The starting design was an antibody Fv that sat across a loop and the neighbouring strands of a phage tail assembly protein from Bacillota.

Target sequence: MPDADTTEVKHEVQIINPNNILHLSKPLRNGNEELIFDWDKITGYNLIACERAAKKKDPSIMVPSLSQSYQAMVAGLAANVRYDDICGMGARDFSAACLMAQNFLLGNAET

Starting design: VH: QVQLVQSGAEVKKPGASVKVSCKASGYTFTDLVIHWVRQAPGQGLEWIGKIVTENGFTHFNQKFEDRATLTVDRSTSTVYMELSSLRSEDTAVYYCAKSYKSGFDYWGQGTTVTVSS VL: DIQMTQSPSSLSASVGDRVTITCRTSGNTIGRIAWYQQKPGKAPKLLIYNANSLADAVPSRFSGSGSGTDYTLTISSLQPEDFATYYCQHKLNNGVTFGGGTKVEIK

Folding the sequences together gives this model.
Amino acid sequence: MPDADTTEVKHEVQIINPNNILHLSKPLRNGNEELIFDWDKITGYNLIACERAAKKKDPSIMVPSLSQSYQAMVAGLAANVRYDDICGMGARDFSAACLMAQNFLLGNAET
Amino acid sequence: QVQLVQSGAEVKKPGASVKVSCKASGYTFTDLVIHWVRQAPGQGLEWIGKIVTENGFTHFNQKFEDRATLTVDRSTSTVYMELSSLRSEDTAVYYCAKSYKSGFDYWGQGTTVTVSS
Amino acid sequence: DIQMTQSPSSLSASVGDRVTITCRTSGNTIGRIAWYQQKPGKAPKLLIYNANSLADAVPSRFSGSGSGTDYTLTISSLQPEDFATYYCQHKLNNGVTFGGGTKVEIK
Repeated sequence: MPDADTTEVKHEVQIINPNNILHLSKPLRNGNEELIFDWDKITGYNLIACERAAKKKDPSIMVPSLSQSYQAMVAGLAANVRYDDICGMGARDFSAACLMAQNFLLGNAET
Repeated sequence: QVQLVQSGAEVKKPGASVKVSCKASGYTFTDLVIHWVRQAPGQGLEWIGKIVTENGFTHFNQKFEDRATLTVDRSTSTVYMELSSLRSEDTAVYYCAKSYKSGFDYWGQGTTVTVSS
Repeated sequence: DIQMTQSPSSLSASVGDRVTITCRTSGNTIGRIAWYQQKPGKAPKLLIYNANSLADAVPSRFSGSGSGTDYTLTISSLQPEDFATYYCQHKLNNGVTFGGGTKVEIK
């Protein structure tokens, strides 16, 4: 699960290209109406940890980058949103978030 | 379609509080994020804060955080904005507005709040 | 927070003129921009959302463009009912910012 540390103070947050934002059809519990993905902060350690967590929930996963559970974990880390909150989104929003994570994981530049 | 109907004009003295209502109709009330925006005479638009109608979660412009309160009554499909410790510079028209994409697609008619001694 | 600088603050124009209003932001808004028309005594009316999408029932003479930090609202052929004040706006999870407004007056 991502750790949202509110004591963090960084540069002014920049809103990057459309591949990094998903407008939600229904707000999250905290009123957020979009997910903002910071793909550049995702490390190999993050991916390995997500893979371990996803396989613990579903040992039959063969290709993590194509698993929605894994994709949702990566999306949650990138957006600083808990995995359970990603999974609790409406199906269209969930699928869109998973697809965006899949595109990041597979290096797809088309979007 | 969605309609947002606000309570009537208010005249208040400095130091008092005002509570403005915004009743929503024509949409599933639990799916809304309602924002409050004000406009002083001859001035531009200023964001106050937002409330999630499903669970009452709020977020405020830092300027108003210690004086503004947003609440929701789901049984009447109504949100409320209360502003305390009023000053003359709080004289404005107060709007509720429904979030939609990058903006607000439905606005209340506005509630004039006048703060004078 | 994103700061919004809208220009010009006012302009005079004739019916039929092309009008362009600009909104410059302090940071990349990734197209999370909306434009409003407001007439005296009335609530703002949404014209454009997501930088370039026309809101319902808005005439096609209104258009939005731009990216990053620079956005424009264009009225291709000004009509009598278009004399009003126009606002740009940015909205994301953590807040909402409005531009200072542009008053479009009849010449």

Every structure and binding outcome here was computed, not measured. Numbering runs sequentially along each chain and follows no antibody scheme.

On the loop, heavy-chain Val33 lay against target Pro27 and Glu33, heavy-chain Phe57 covered target Asn30, and heavy-chain Glu54 formed a salt bridge with target Lys26. Heavy-chain Lys50 and Asn55 hydrogen-bonded to the loop's backbone, while heavy-chain Ser99 and light-chain Lys91 engaged target Glu33. Light-chain Ile30, Arg32, Leu92 and Asn93 lay mostly over the strands, around target Ile21, His23, Glu34 and Ile36.

With heavy-chain K101F, the complex was predicted to be more stable. The lysine had no lasting contact, whereas phenylalanine rested against target His23, probably a good partner for a flat ring. The binder shifted, bringing heavy-chain Val52 onto target Pro27 and heavy-chain His35 into a hydrogen bond with target Glu33, while light-chain Ile30 left target Ile16. This design became the parent sequence.

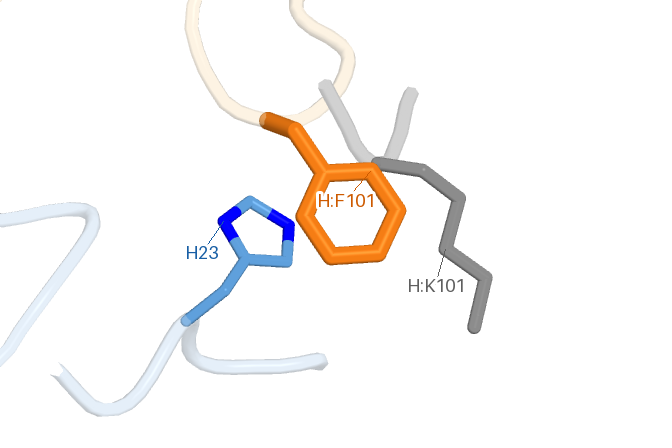
Heavy-chain K101F beside target His23, with the old side chain gray, the new one orange and the target blue. Only one of the repeated predictions is pictured each time, with dashes for its possible hydrogen bonds; the description keeps to bonds found in a majority of the models.

When heavy-chain V33Y and F101M were made together, predicted binding was far poorer. Valine had touched target Pro27 and Glu33, and phenylalanine target His23, but the new design could not be placed reliably. Tyrosine may have crowded the loop, though losing the phenylalanine ring could also have mattered. Neither replacement was kept.

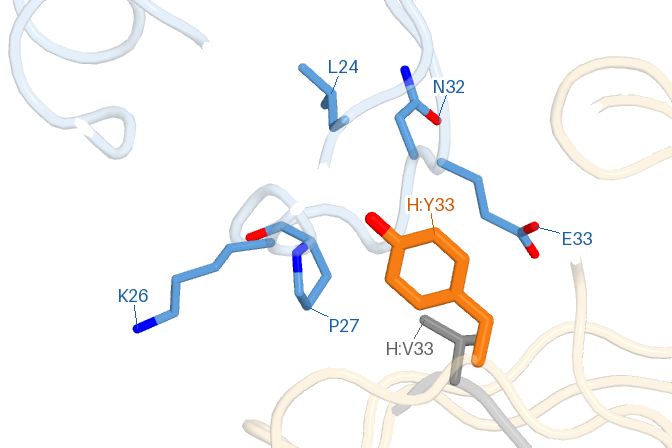
Heavy-chain V33Y with target Lys26, Pro27 and Glu33.

After light-chain N93L, the modelled complex held about as well as before. Leucine gave up asparagine's hydrogen bonds to the backbone of target Glu33 and Glu34, but kept its own backbone bond to Glu34. It still lay against target Asn32 and Glu34 and also reached Ile36, so nonpolar contact may have offset the loss. The parent sequence kept asparagine.

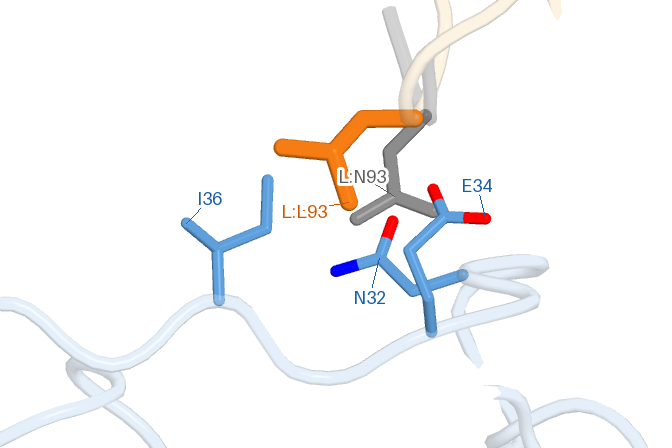
Light-chain N93L with target Asn32, Glu34 and Ile36, the old binder overlaid on the new pose.

The heavy-chain D31N design was expected to roughly keep the affinity of the parent sequence. Both side chains only grazed target Ser25, Lys26 and Pro27, so the charge apparently counted for little in this setting. Aspartate stayed.

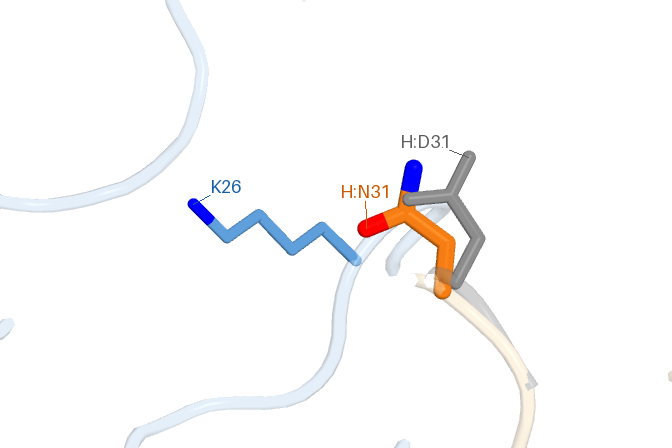
Heavy-chain D31N near target Lys26, the old binder overlaid on the new pose.

The light-chain N93T design was predicted to bind less tightly than the parent sequence and was dropped. Of asparagine's partners, threonine retained only target Asn32, and light-chain Arg32 slipped off target Ile21. Unlike asparagine and leucine, threonine branches right beside the backbone, which may have kept it from settling against target Glu34.

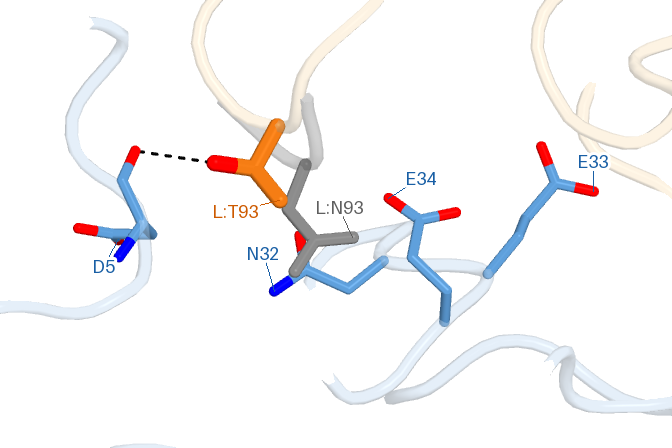
Light-chain N93T with target Asn32, Glu33 and Glu34.

With heavy-chain V52N, the computed complex was about as stable as before. Valine's contact with target Pro27 gave way to hydrogen bonds to the backbone of target Leu28 and Arg29, and heavy-chain Phe57 moved off target Gly31. It looked like an even trade, and valine remained.

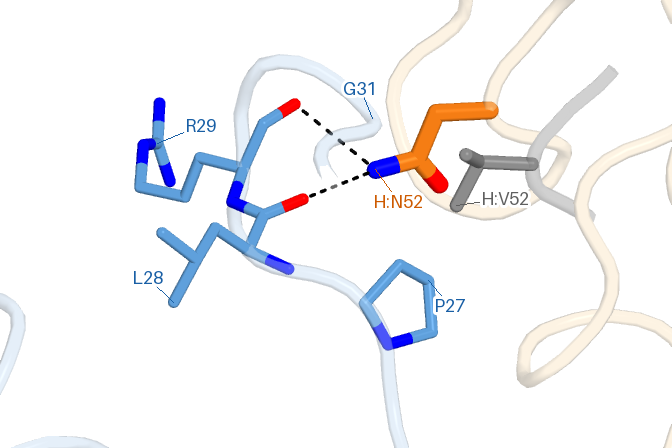
Heavy-chain V52N with target Pro27, Leu28, Arg29 and Gly31.

When heavy-chain V33K and F57Q were combined, binding was expected to be far poorer. The original side chains had covered target Pro27, Glu33, Asn30 and Gly31, and no trustworthy arrangement emerged for their replacements. Making both nonpolar contacts polar probably cost the grip on the loop. The design was discarded.

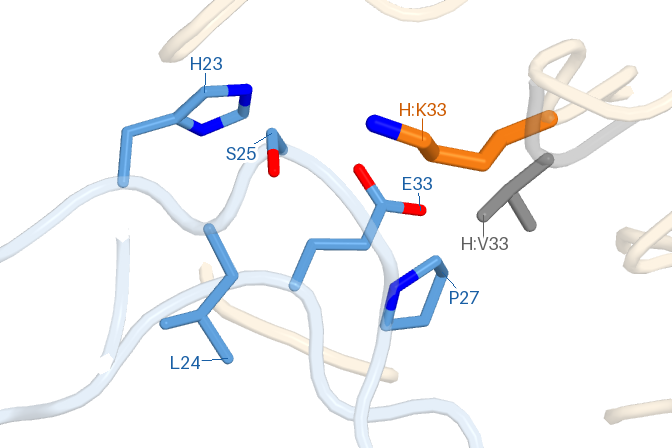
Heavy-chain V33K with target His23, Pro27 and Glu33.

Owing to heavy-chain F57L, the modelled complex weakened. Phenylalanine had spanned target Asn30 and Gly31, while leucine reached only Asn30, and heavy-chain Val52 lost target Pro27. A broad ring probably suited the exposed backbone around glycine, and the parent sequence kept it.

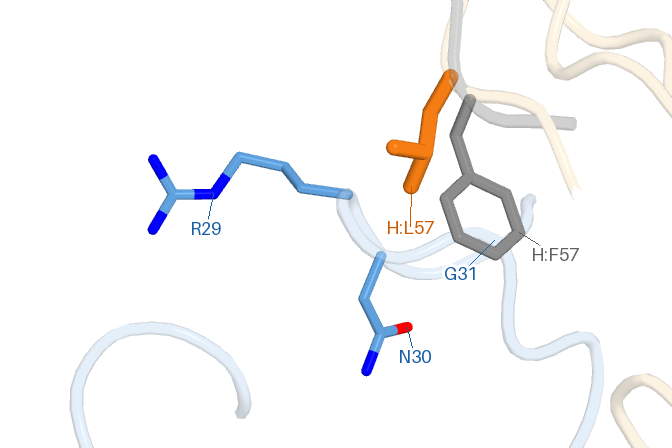
Heavy-chain F57L with target Arg29, Asn30 and Gly31.

The heavy-chain S99G design was predicted to keep about the same affinity. Glycine lost serine's hydrogen bond to target Glu33, and the shift also broke a salt bridge from heavy-chain Lys50 to that glutamate and removed packing at target Pro27 and Ile21. The contacts did not explain why this cost so little. Serine was retained.

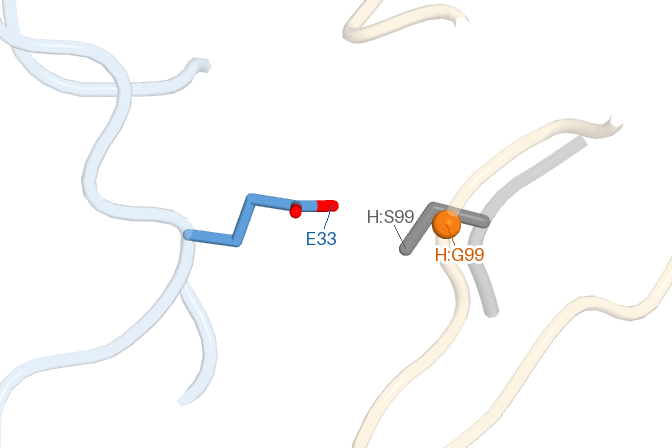
Heavy-chain S99G beside target Glu33.

The design with heavy-chain V33N and light-chain L92M was computed to bind less tightly than the parent sequence. Asparagine kept valine's contacts and added hydrogen bonds to target Glu33 and the Gly31 backbone. Methionine, like leucine, only brushed target Glu34 and Ile36. Stripping water from the amide may have cost more than its bonds returned, but neither replacement was tested alone. Both were dropped.

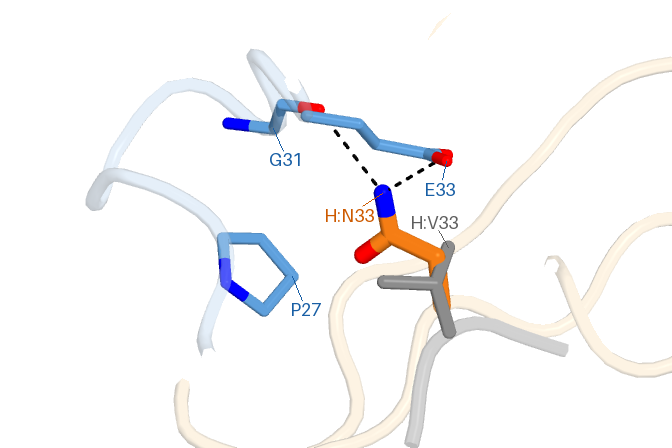
Heavy-chain V33N with target Pro27, Gly31 and Glu33.

Once the binder acquired heavy-chain E54S and light-chain K91H, the complex was predicted to be more stable. Serine gave up the salt bridge to target Lys26, and histidine only skimmed target Glu33, where lysine had formed another. That glutamate also lost its bonds to heavy-chain His35 and Lys50, and the backbone of light-chain Asn93 let go of target Glu34. New packing of heavy-chain Lys50 against target Gly31 hardly explained the gain, although exposed salt bridges often contribute little. The pair entered the parent sequence together, their separate effects unknown.

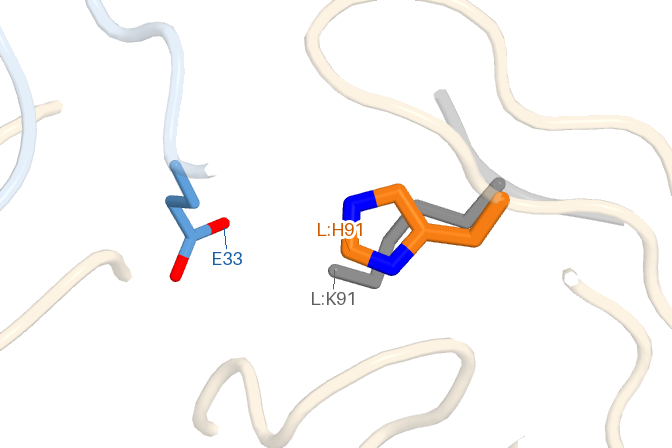
Light-chain K91H beside target Glu33, the old binder overlaid on the new pose.

When heavy-chain S99H was made, predicted binding was far poorer. Histidine lost serine's hydrogen bond to target Glu33 and found no lasting partner, while heavy-chain Val33 and Lys50 slid to other loop residues. Since glycine had been tolerated, bulk was a likelier cause than the missing bond. Serine stayed.

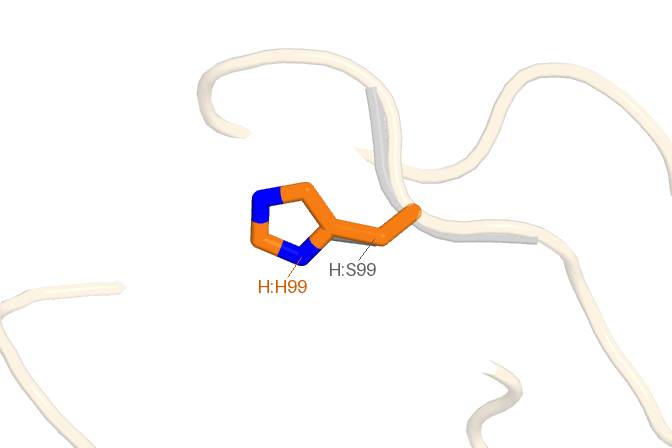
Heavy-chain S99H, the old binder overlaid on the new pose, with no target residue close enough to draw.

With heavy-chain F57Q and light-chain D56T, the modelled complex weakened, and neither was kept. Glutamine held target Asn30 but not Gly31, and heavy-chain Val52 again left target Pro27. Light-chain position 56 had no steady contact in either form. The resemblance to F57L pointed to the missing ring, without proving it.

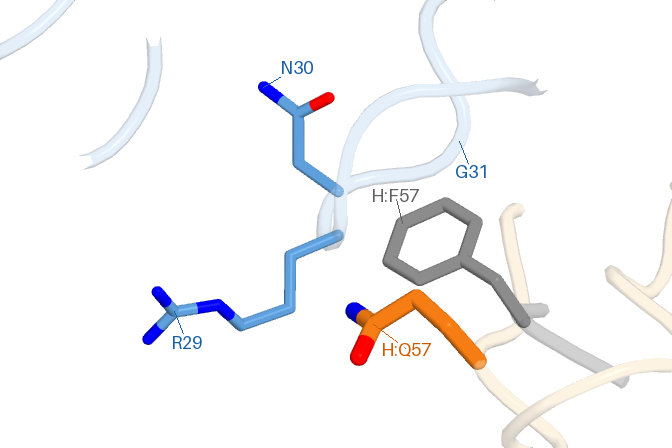
Heavy-chain F57Q with target Arg29, Asn30 and Gly31.

The heavy-chain Y100F design was expected to have much the same affinity as the parent sequence. Neither ring engaged the target consistently, so the hydroxyl seemed dispensable. The replacement was not carried forward.

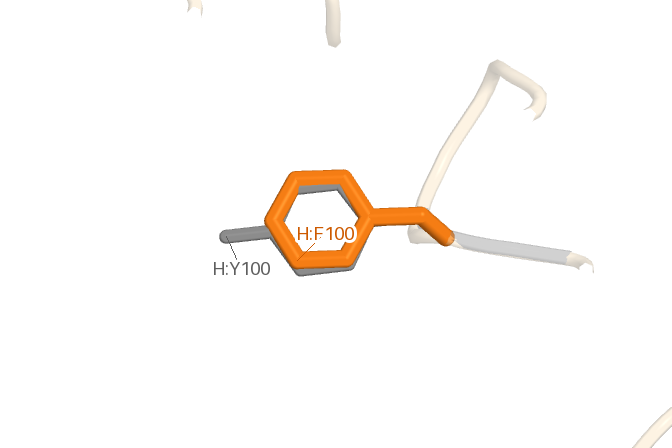
Heavy-chain Y100F, the old binder overlaid on the new pose, with no target residue close enough to draw.

The heavy-chain S99Y design was predicted to bind far less tightly and was discarded. Tyrosine pressed against target Glu33 in place of serine's hydrogen bond. Light-chain His91 gained a bond to that glutamate, but heavy-chain Val52 came off target Pro27, and light-chain Arg32 and Leu92 lost their packing against target Glu34. Again, a large side chain seemed to displace its neighbours.

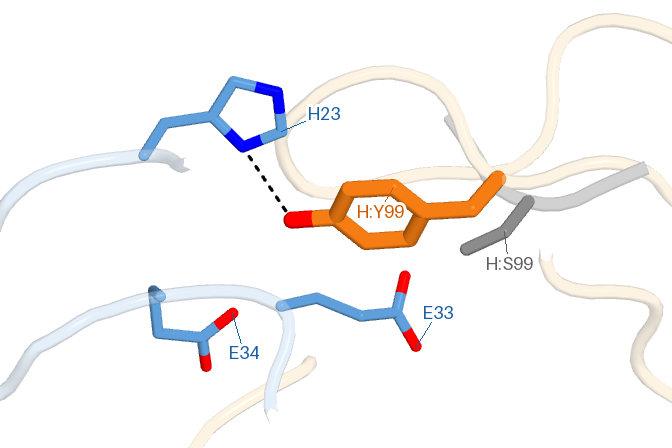
Heavy-chain S99Y with target His23, Glu33 and Glu34.

With light-chain I30Y, the computed complex was more stable, and this design became the parent sequence. Tyrosine lay against target Ile21 and Ile36, just as isoleucine had, while light-chain Arg32 lost some contact with target Glu34. The unchanged partners left the gain unexplained, though the larger ring may have covered this hydrophobic patch more fully.

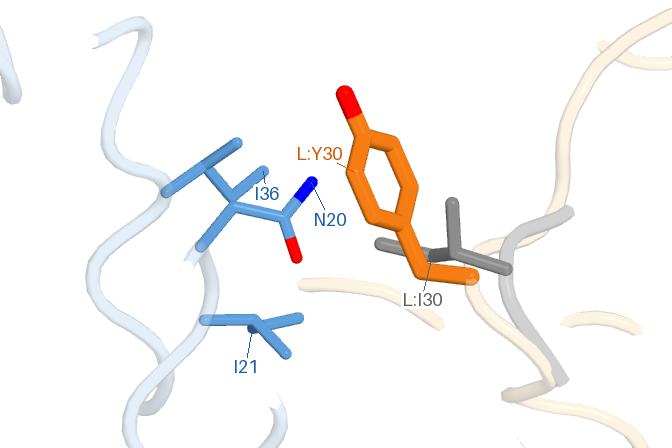
Light-chain I30Y with target Asn20, Ile21 and Ile36, the old binder overlaid on the new pose.

When heavy-chain L32Y and light-chain H91K were made together, binding was expected to be poorer. Heavy-chain position 32 had no steady contact before or after. Lysine restored the salt bridge to target Glu33, and light-chain Asn93 regained its backbone bond to target Glu34 but lost its packing there. This hinted again that histidine suited the site better, although an indirect effect of the tyrosine remained possible. The parent sequence stood.

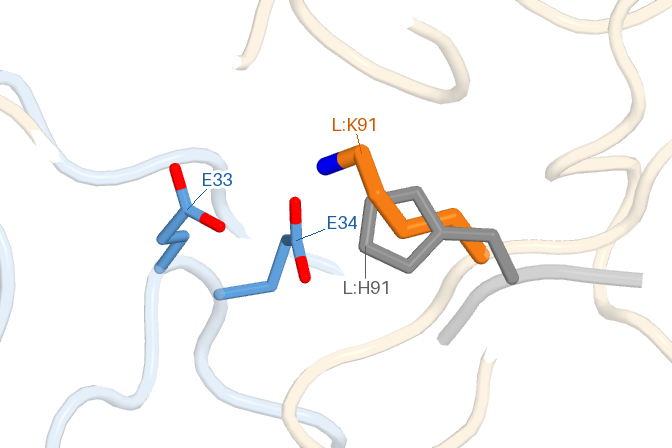
Light-chain H91K with target Glu33 and Glu34.

Owing to light-chain L92N and N93G, the modelled complex weakened greatly. Leucine had by now settled against target Glu34 and Ile36, but its replacement scarcely reached Ile36. Glycine only brushed target Asn32 and lost the bonds to the backbone of Glu33 and Glu34. Heavy-chain contacts along the loop rearranged too, suggesting that the original pair had helped anchor the whole binder. Both replacements were dropped.

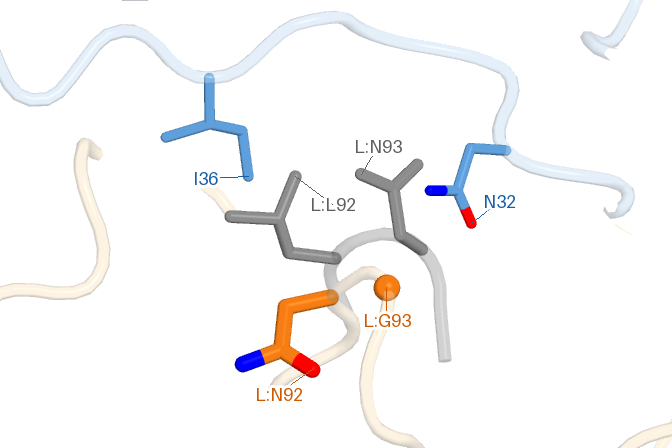
Light-chain L92N and N93G with target Asn32 and Ile36, the old binder overlaid on the new pose.

The best design overall carried heavy-chain E54S and K101F with light-chain I30Y and K91H. It was predicted to bind far better than the start, with moderate confidence in the modelled interface.

Final design: VH: QVQLVQSGAEVKKPGASVKVSCKASGYTFTDLVIHWVRQAPGQGLEWIGKIVTSNGFTHFNQKFEDRATLTVDRSTSTVYMELSSLRSEDTAVYYCAKSYFSGFDYWGQGTTVTVSS VL: DIQMTQSPSSLSASVGDRVTITCRTSGNTYGRIAWYQQKPGKAPKLLIYNANSLADAVPSRFSGSGSGTDYTLTISSLQPEDFATYYCQHHLNNGVTFGGGTKVEIK

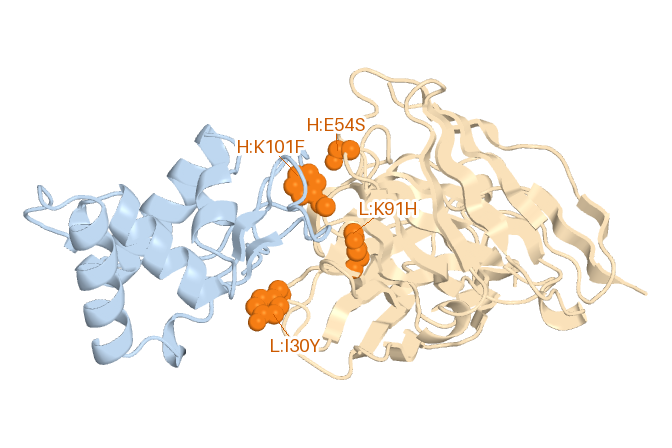
The whole final complex, with the target pale blue, the binder pale orange and the side chains that differ from the start as orange spheres.

Against this target, the predictions favored aromatic rings at three sites: heavy-chain Phe101 on target Ile15 and His23, light-chain Tyr30 on target Ile21 and Ile36, and heavy-chain Phe57 across target Asn30 and Gly31. Along the loop they favored compact, nonpolar heavy-chain Val33 against target Pro27 and Glu33, and a small residue at heavy-chain position 99, while heavy-chain position 52 accepted valine or asparagine. Heavy-chain Lys50 and Asn55 held the loop's backbone, and the final salt bridges joined heavy-chain Asp31 to target Lys26 and light-chain Arg32 to target Glu34. Around target Glu34 and Ile36, the favored light-chain pair was Leu92 with asparagine or leucine at position 93.

The predictions argued against bulk at heavy-chain position 99, removing the ring at heavy-chain position 57, and threonine at light-chain position 93. On the evidence of paired replacements only, they also disfavored large or polar residues at heavy-chain position 33, lysine in place of light-chain His91, and giving up light-chain Leu92 and Asn93 together. Added hydrogen bonds and salt bridges were a poor guide to predicted affinity, which seemed to depend more on close packing over the loop and its neighbouring strands.